# A nanobody against lactoylglutathione lyase, residue by residue

The target is lactoylglutathione lyase from Lactococcus.

Target sequence: MITLNVNSLVNAEIFWKTLGLEDEIALNEAPESVPQNLAVEVKHLKEIYDKVVDLGLALSPITATADHRQLFSFVGPEGNLFILIEQEQK

Starting nanobody, numbered sequentially along the chain: DVQLVESGGGSVQAGGSLRLSCAASGKTSSLLARGWFRQAPGKEREGVAAGFIDLPVTYYADSVKGRFTVSLDNAENTVYLQMNSLKPEDTALYYCAATSKASFNDGNPNDYNYWGQGTQVTVSS

Modelled complex:
Amino acid sequence: MITLNVNSLVNAEIFWKTLGLEDEIALNEAPESVPQNLAVEVKHLKEIYDKVVDLGLALSPITATADHRQLFSFVGPEGNLFILIEQEQK
Amino acid sequence: DVQLVESGGGSVQAGGSLRLSCAASGKTSSLLARGWFRQAPGKEREGVAAGFIDLPVTYYADSVKGRFTVSLDNAENTVYLQMNSLKPEDTALYYCAATSKASFNDGNPNDYNYWGQGTQVTVSS
């Protein structure tokens, strides 16, 4: 689980809960944090993609890694760039 | 199971340029990002520049923005660092790094699990 430094803990908690990803990222309140590029492994990538679209956020199309995992990126609160990568399923 | 080999380091006067190369071999299809880190004597290893393999997403440390350019050649499994307008404070051991972790911050050396042995860059005033 990676840690995201945020200027506003309350807004970040609401945002990640809205995406259903509150268990995939640890939040740390750090005033004056600067935007970061973070990759996050997720389940059910397409469902999250649809939620990000419904929120009106800037996002990339879904593409795939060389080992065929789906991913997309979006710009989240505070200007962080998130890359969501679907967990490999057997 | 991934090996990284850096090349291109050396000595140059301030204002000069160098181009670093890093070839990867082994199980490279699992890699998600590749980049460059550096460590000066007495300092912690720090991120310099990095790129995602499958997205046009790059990281640059503020101290190198506008001077350094990272580029990836996925067909050759090679990442490059073009370093222009070099300053004495750029003197460091430069490491190529890669990560297969699916959760990572691209500028954080602790999130990279493959490392080269390093190549020295020395910039004299």

Every structure and every effect on binding described here is a computed prediction, plausible perhaps, but never measured.

## CDR3 and CDR1 at the target's surface

Binder Ser103 hydrogen bonds to the backbone of target Glu41, and binder Asn105 to target Gln36. How does Ser103Leu/Asn105Ile look for binding?

Result: Poor; predicted binding deteriorates sharply, and the variant has no dependable placement on the target. Neither new side chain can hydrogen bond, a possible cause, though their effects cannot be separated.

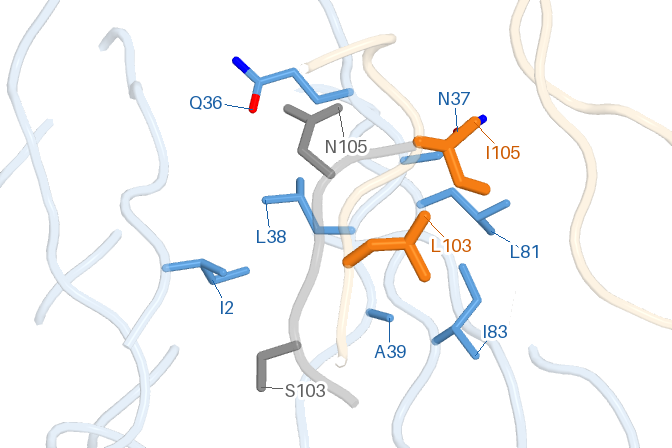
Ser103Leu/Asn105Ile laid onto the earlier pose near target Ile2, Gln36 and Leu38, with old side chains gray, new ones orange and target residues blue. Here and below, any dashes link polar atoms that lie close in one sampled model; the description keeps to bonds found in a majority of the models.

In CDR1, binder Leu32 rests against target Thr65. How, does Leu32Asn change binding?

Result: It boosts predicted binding, and this variant becomes the reference, the design we build on and compare against. Asn32 has no lasting target contact. Elsewhere, binder Ser103 meets target Ile2, and binder Asn105 hydrogen bonds to the backbone of target Thr3. Binder Leu55 leaves target Leu71, and binder Ala102 loses its backbone bond with target Glu41. These exchanges do not clearly explain the gain.

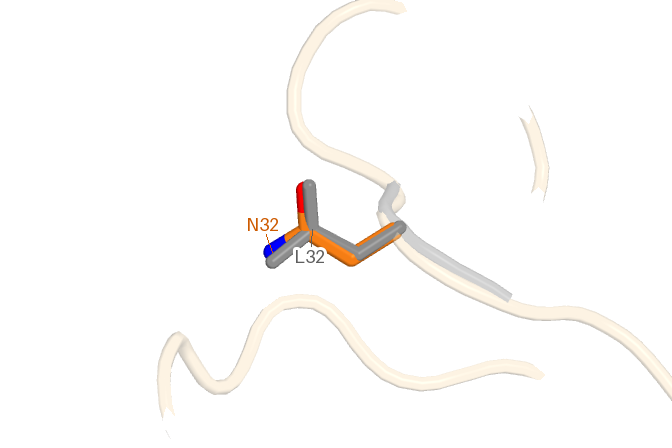
Leu32Asn, with the old binder laid onto the new pose and no target residue near enough to draw.

## CDR2 and CDR3 along the target strand

Binder Phe52 lies against target Ala39 and Ile83, while binder Ser103 touches target Ile2 and bonds to the Glu41 backbone. Does Phe52His/Ser103Arg strengthen the binder's hold?

Result: No, modelled binding gets far weaker, and no reliable complex emerges. Histidine may be too polar for that nonpolar patch, or arginine too long to replace serine beside the strand.

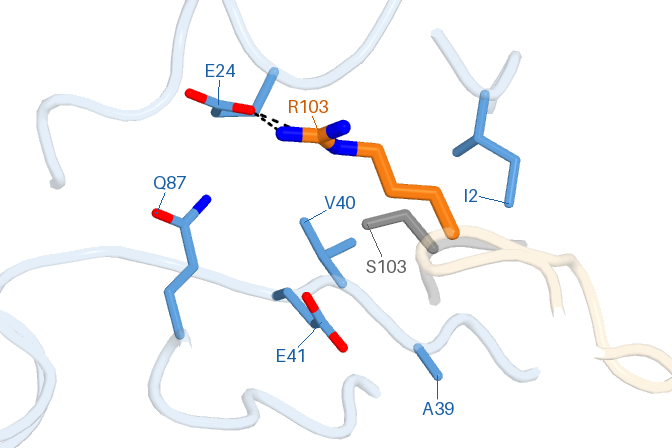
Ser103Arg near target Ile2, Glu24, Glu41 and Gln87.

Next to Ser103, binder Phe104 leans on target Ala39 and pairs with it backbone to backbone. Does Ser103Asn/Phe104Gly weaken the interaction?

Result: Yes, it greatly weakens the predicted interaction, leaving the binder's position uncertain. Glycine can still form backbone bonds, but it removes the ring and adds flexibility, which could loosen the pairing. The substitution at 103 may also contribute.

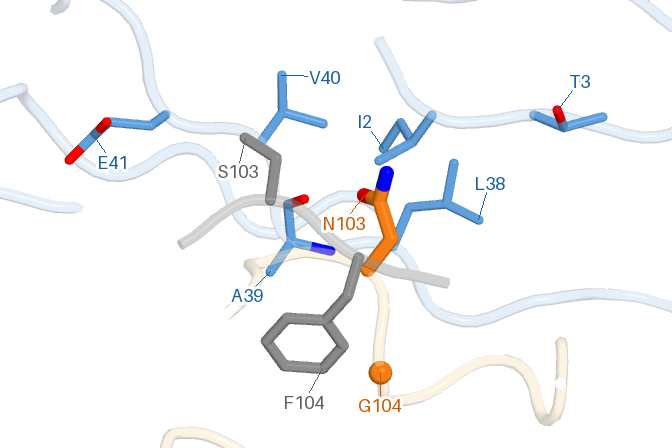
Ser103Asn/Phe104Gly laid onto the earlier pose beside target Ile2, Ala39 and Glu41.

Binder Val57 sits against target Asn37 and Leu81. What verdict would you give Val57Asp?

Result: Unfavourable; computed binding goes down steeply. Asp57 still reaches target Leu81 but no longer Asn37. Binder Thr58 loses its backbone hydrogen bond to target Asn37, and binder Asn105 its bond to target Thr3, although binder Leu55 regains target Leu71. Stripping water from a charge beside a leucine is costly, which probably explains why valine suits this spot better.

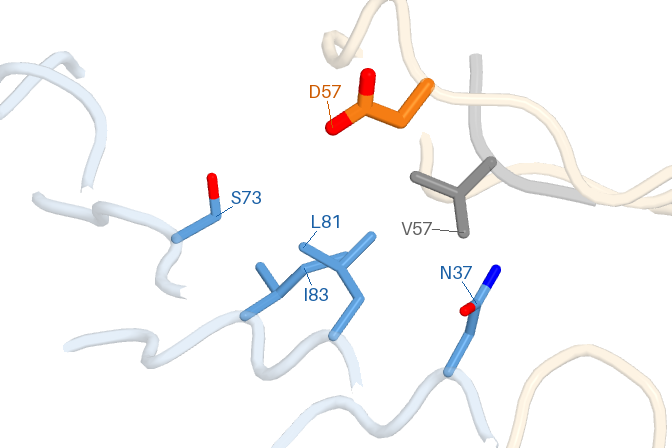
Val57Asp among target Asn37, Ser73, Leu81 and Ile83.

Binder Phe104 pairs with target Ala39, while binder Asn105 bonds to target Thr3 and Gln36 and touches Leu38. Does Phe104Gly/Asn105Gly leave affinity intact?

Result: No, expected affinity drops heavily, with no trustworthy bound arrangement. Adjacent glycines remove both side chains and may make the loop too mobile to lie along the strand.

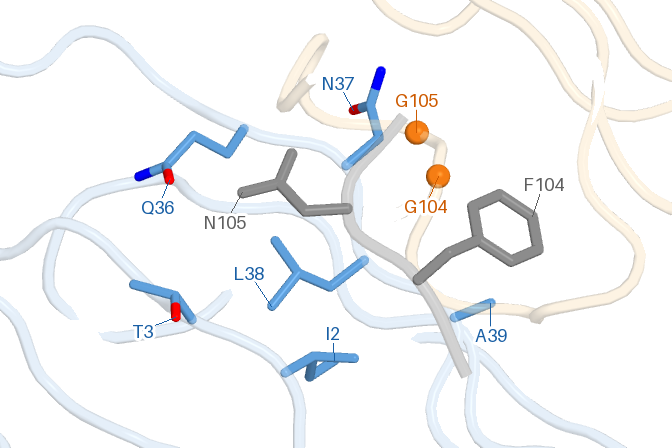
Phe104Gly/Asn105Gly laid onto the earlier pose near target Thr3, Gln36, Leu38 and Ala39.

Binder Asp106 sits against target Asn37, hydrogen bonding to it through both backbone and side chain. How does Asp106Tyr look for binding?

Result: Poor; binding is predicted to deteriorate badly. Tyr106 keeps the backbone bond and spreads onto target Leu38, Ala39 and Ile83, but the side-chain bond is gone. Binder Phe52 shifts from target Ala39 and Ile83 to Thr65 and Ile85, binder Val57 leaves target Asn37, and binder Asn32 gains a bond to target Arg69. Tyrosine appears to take Phe52's place, so its wider reach comes at a neighbour's expense.

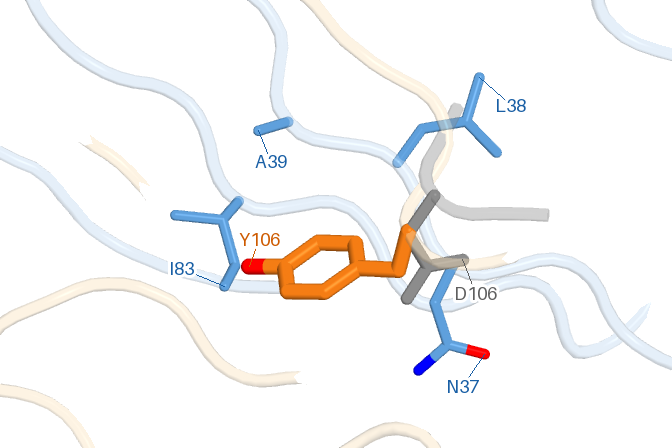
Asp106Tyr with target Asn37, Leu38, Ala39 and Ile83.

Binder Ser103 bonds to the backbone of target Glu41, and binder Asn105 to target Thr3 and Gln36. What does Ser103Thr/Asn105Gln, which keeps a hydroxyl and an amide, do to binding?

Result: It severely erodes predicted binding, and the binder finds no convincing position. Each side chain grows by just one carbon, suggesting that shape or reach matters at one or both sites.

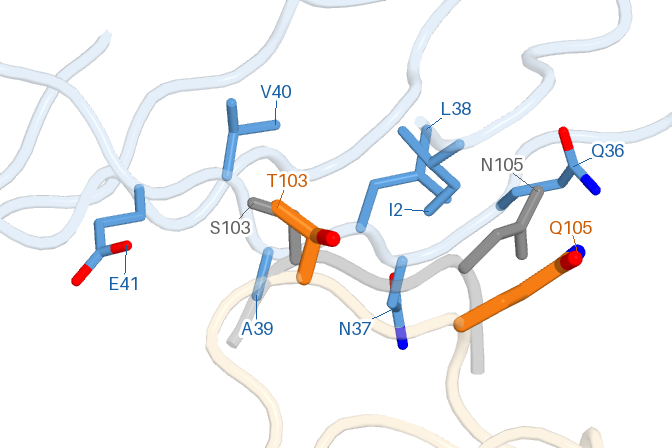
Ser103Thr/Asn105Gln beside target Ile2, Gln36, Leu38 and Glu41.

The side chains of binder Asn105 and Asp106 together hydrogen bond to target Thr3, Gln36 and Asn37. Does Asn105Ser/Asp106Leu strengthen the hold?

Result: No, computed binding gets much weaker. Ser105 still touches target Leu38, and Leu106 keeps its packing and backbone bond with target Asn37. The side-chain hydrogen bonds disappear, however, and binder Ser103 leaves target Ile2. Serine is probably too short and leucine has no polar group, so either could be responsible.

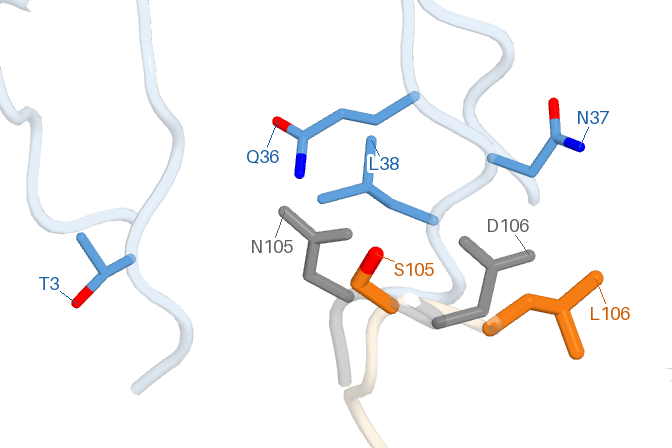
Asn105Ser/Asp106Leu with target Thr3, Gln36, Asn37 and Leu38.

## CDR1 and CDR2 around target Thr65 and Ile83

Binder Ser29 and Asn32 both lack a persistent target contact. Does Ser29Asn/Asn32Phe weaken the interaction?

Result: No, the modelled interaction tightens, and both substitutions enter the reference. Phe32 lies against target Thr65, Arg69 and Ile85, while Asn29 only grazes target Asp67. Binder Asp54 and Leu55 pick up target Thr65 and Leu71 respectively, and binder Ala102 recovers its backbone bond with target Glu41. Binder Ser103 and Asn105 let go of target Ile2 and Thr3. The ring's packing is a plausible contributor, but neither substitution is tested alone. Hydrophobicity is an incomplete explanation, since asparagine outperforms leucine at 32.

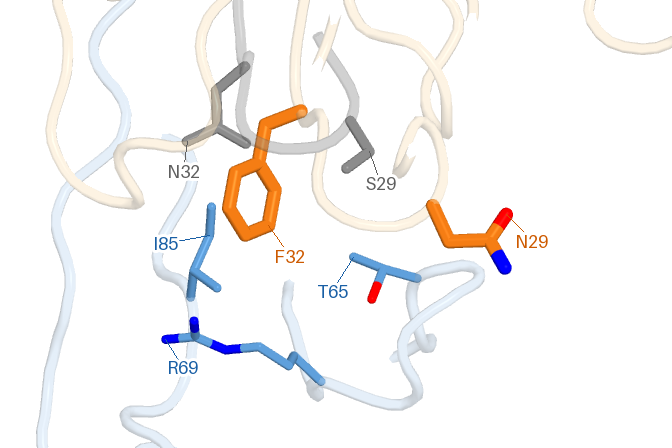
Ser29Asn/Asn32Phe with target Thr65, Arg69 and Ile85.

Binder Asn29 brushes target Asp67, and binder Leu55 nestles against target Leu71 and Ile83. What is your verdict on Asn29Leu/Leu55Ile?

Result: Unfavourable; predicted binding falls a long way, and the complex is poorly defined. Isoleucine branches nearer the backbone than leucine and may fit badly, though a greasy residue at 29 could also carry a cost.

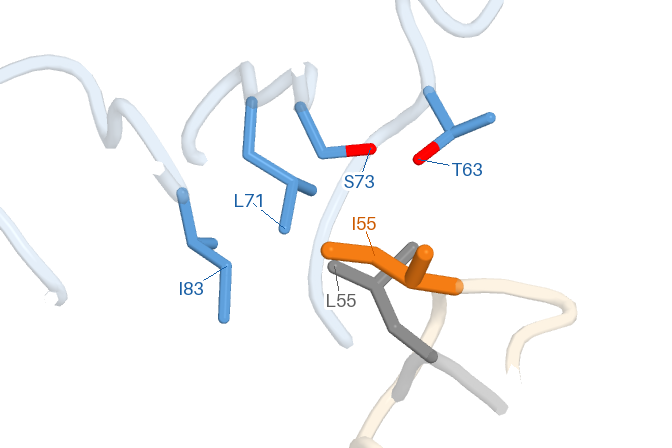
Leu55Ile near target Thr63, Leu71, Ser73 and Ile83.

Binder Phe52 covers target Ala39 and Ile83, and binder Ser103 bonds to the backbone of target Glu41. Does affinity stay intact with Phe52Trp/Ser103Asn?

Result: No, predicted affinity plunges, and the binder cannot be placed with confidence. Both residues grow, so crowding at either site is possible in this reference.

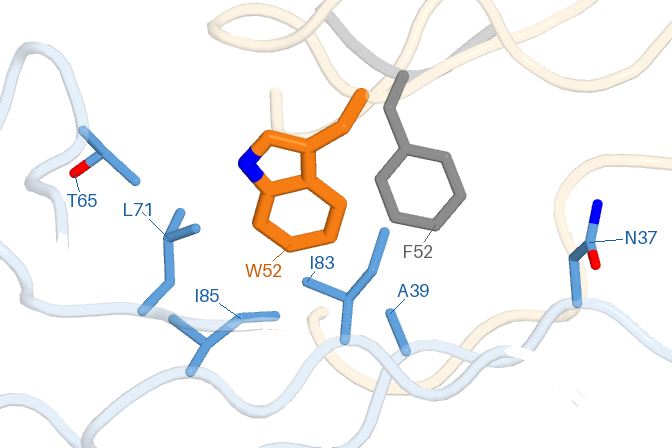
Phe52Trp near target Ala39, Thr65, Leu71 and Ile83.

Now keep binder Ser103 and change only the ring over target Ala39 and Ile83. How does Phe52Trp look on its own?

Result: Poor; modelled binding deteriorates greatly, again without a settled pose. Tryptophan alone is enough to cause the loss in this reference, perhaps because its surroundings cannot accommodate the larger ring.

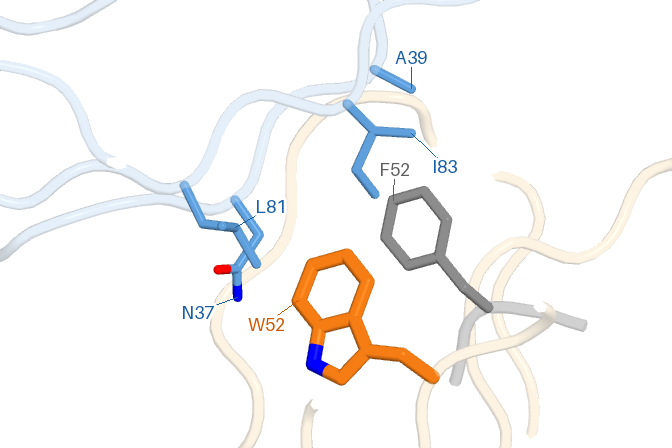
Phe52Trp with target Asn37, Ala39, Leu81 and Ile83.

Binder Leu55 presses against target Leu71 and Ile83. Briefly, how does Leu55Gly change binding?

Result: It erodes expected binding drastically, and no clear binding mode remains. Glycine removes the hydrophobic side chain and frees the backbone, so lost packing and a looser CDR2 are both likely reasons.

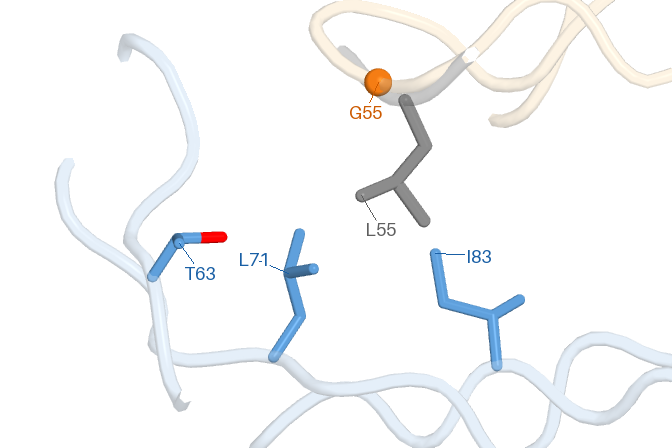
Leu55Gly beside target Thr63, Leu71 and Ile83.

Binder Asp54 rests on target Thr65, while binder Asp111, in CDR3, just skims target Ile2. Does Asp54Ser/Asp111Tyr strengthen the binder's grip?

Result: No, predicted binding becomes far weaker. With no credible pose, contacts cannot explain the loss or tell us which substitution causes it.

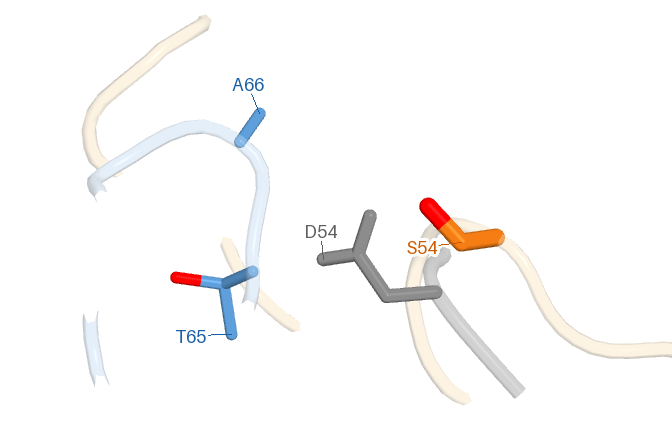
Asp54Ser laid onto the earlier pose near target Thr65 and Ala66.

Binder Asp54 touches target Thr65, and binder Asp106 hydrogen bonds to target Asn37. Does Asp54Asn/Asp106Glu weaken the interaction?

Result: Yes, the computed interaction weakens greatly, and the bound geometry is unresolved. Glutamate keeps the charge but may overshoot target Asn37, while asparagine keeps the size at 54 but loses the charge. Either could matter.

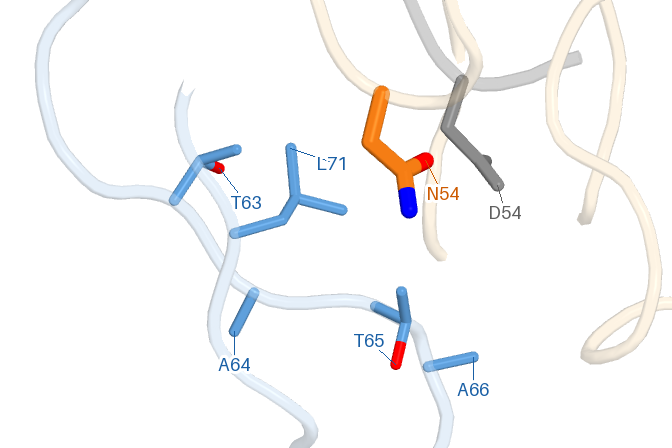
Asp54Asn near target Thr63, Thr65, Ala66 and Leu71.

Binder Arg34, in CDR1, has no sustained target contact, and binder Phe52 sits over target Ala39 and Ile83. What verdict would you give Arg34Met/Phe52Trp?

Result: Favourable; predicted binding goes up, and the variant becomes the reference. Trp52 keeps target Ala39 and Ile83 and extends to Asn37 and Leu38. Binder Ser103 regains target Ile2, and binder Asn105 its bond to target Thr3. Binder Phe32 and Asp54 leave target Thr65, and binder Leu55 leaves target Leu71.

Phe52Trp alone fares far worse on the same background, so Arg34Met makes the difference, although Met34 has no steady hold on the target either. Perhaps replacing the long, charged arginine gives tryptophan room and a less polar neighbour. Arg34Met by itself is untested.

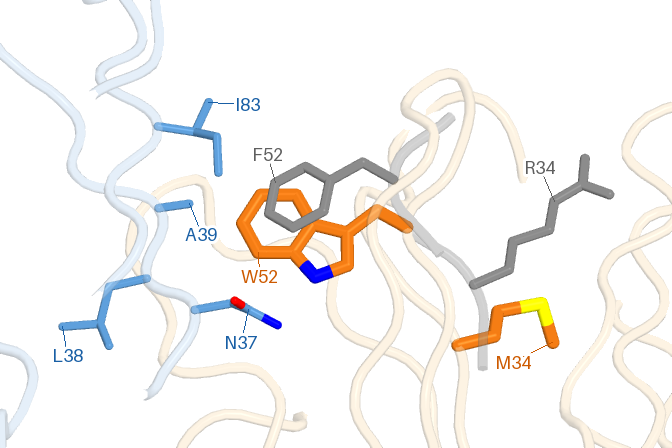
Arg34Met/Phe52Trp with target Asn37, Leu38, Ala39 and Ile83.

## The whole interface

The best design overall carries Ser29Asn/Leu32Phe/Arg34Met/Phe52Trp. It is predicted to bind far better than the starting nanobody, with a confidently modelled interface.

Final sequence: DVQLVESGGGSVQAGGSLRLSCAASGKTNSLFAMGWFRQAPGKEREGVAAGWIDLPVTYYADSVKGRFTVSLDNAENTVYLQMNSLKPEDTALYYCAATSKASFNDGNPNDYNYWGQGTQVTVSS

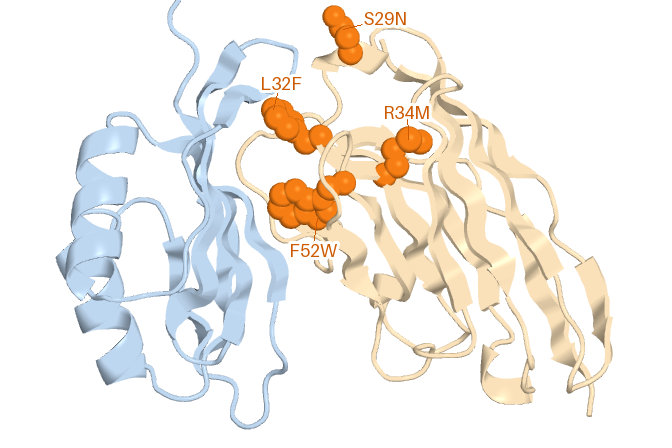
The final complex, with the target pale blue, the binder pale orange and side chains that differ from the start as orange spheres.

What does this target want from a binder? The predictions favour a CDR3 that runs along the target strand from Gln36 to Glu41. Binder Phe104 and Asp106 pair with its backbone, and the short polar side chains of Ser103, Asn105 and Asp106 add hydrogen bonds. Every variant altering this stretch fares far worse, though only position 106 is changed alone.

Beside that strand, they favour hydrophobic side chains in CDR2: an aromatic ring at binder 52 over target Ala39 and Ile83, and valine at binder 57 against target Asn37 and Leu81, next to the backbone bond from binder Thr58. Leucine at binder 55 and phenylalanine at 32 are retained, although their contacts shift between designs and neither is among the main final contacts.

The predictions argue against glycine at binder 55 or within the strand-pairing stretch, aspartate at 57, and bulkier replacements for the short polar residues of CDR3. They favour tryptophan at binder 52 when methionine sits at 34, and disfavour it while arginine remains there.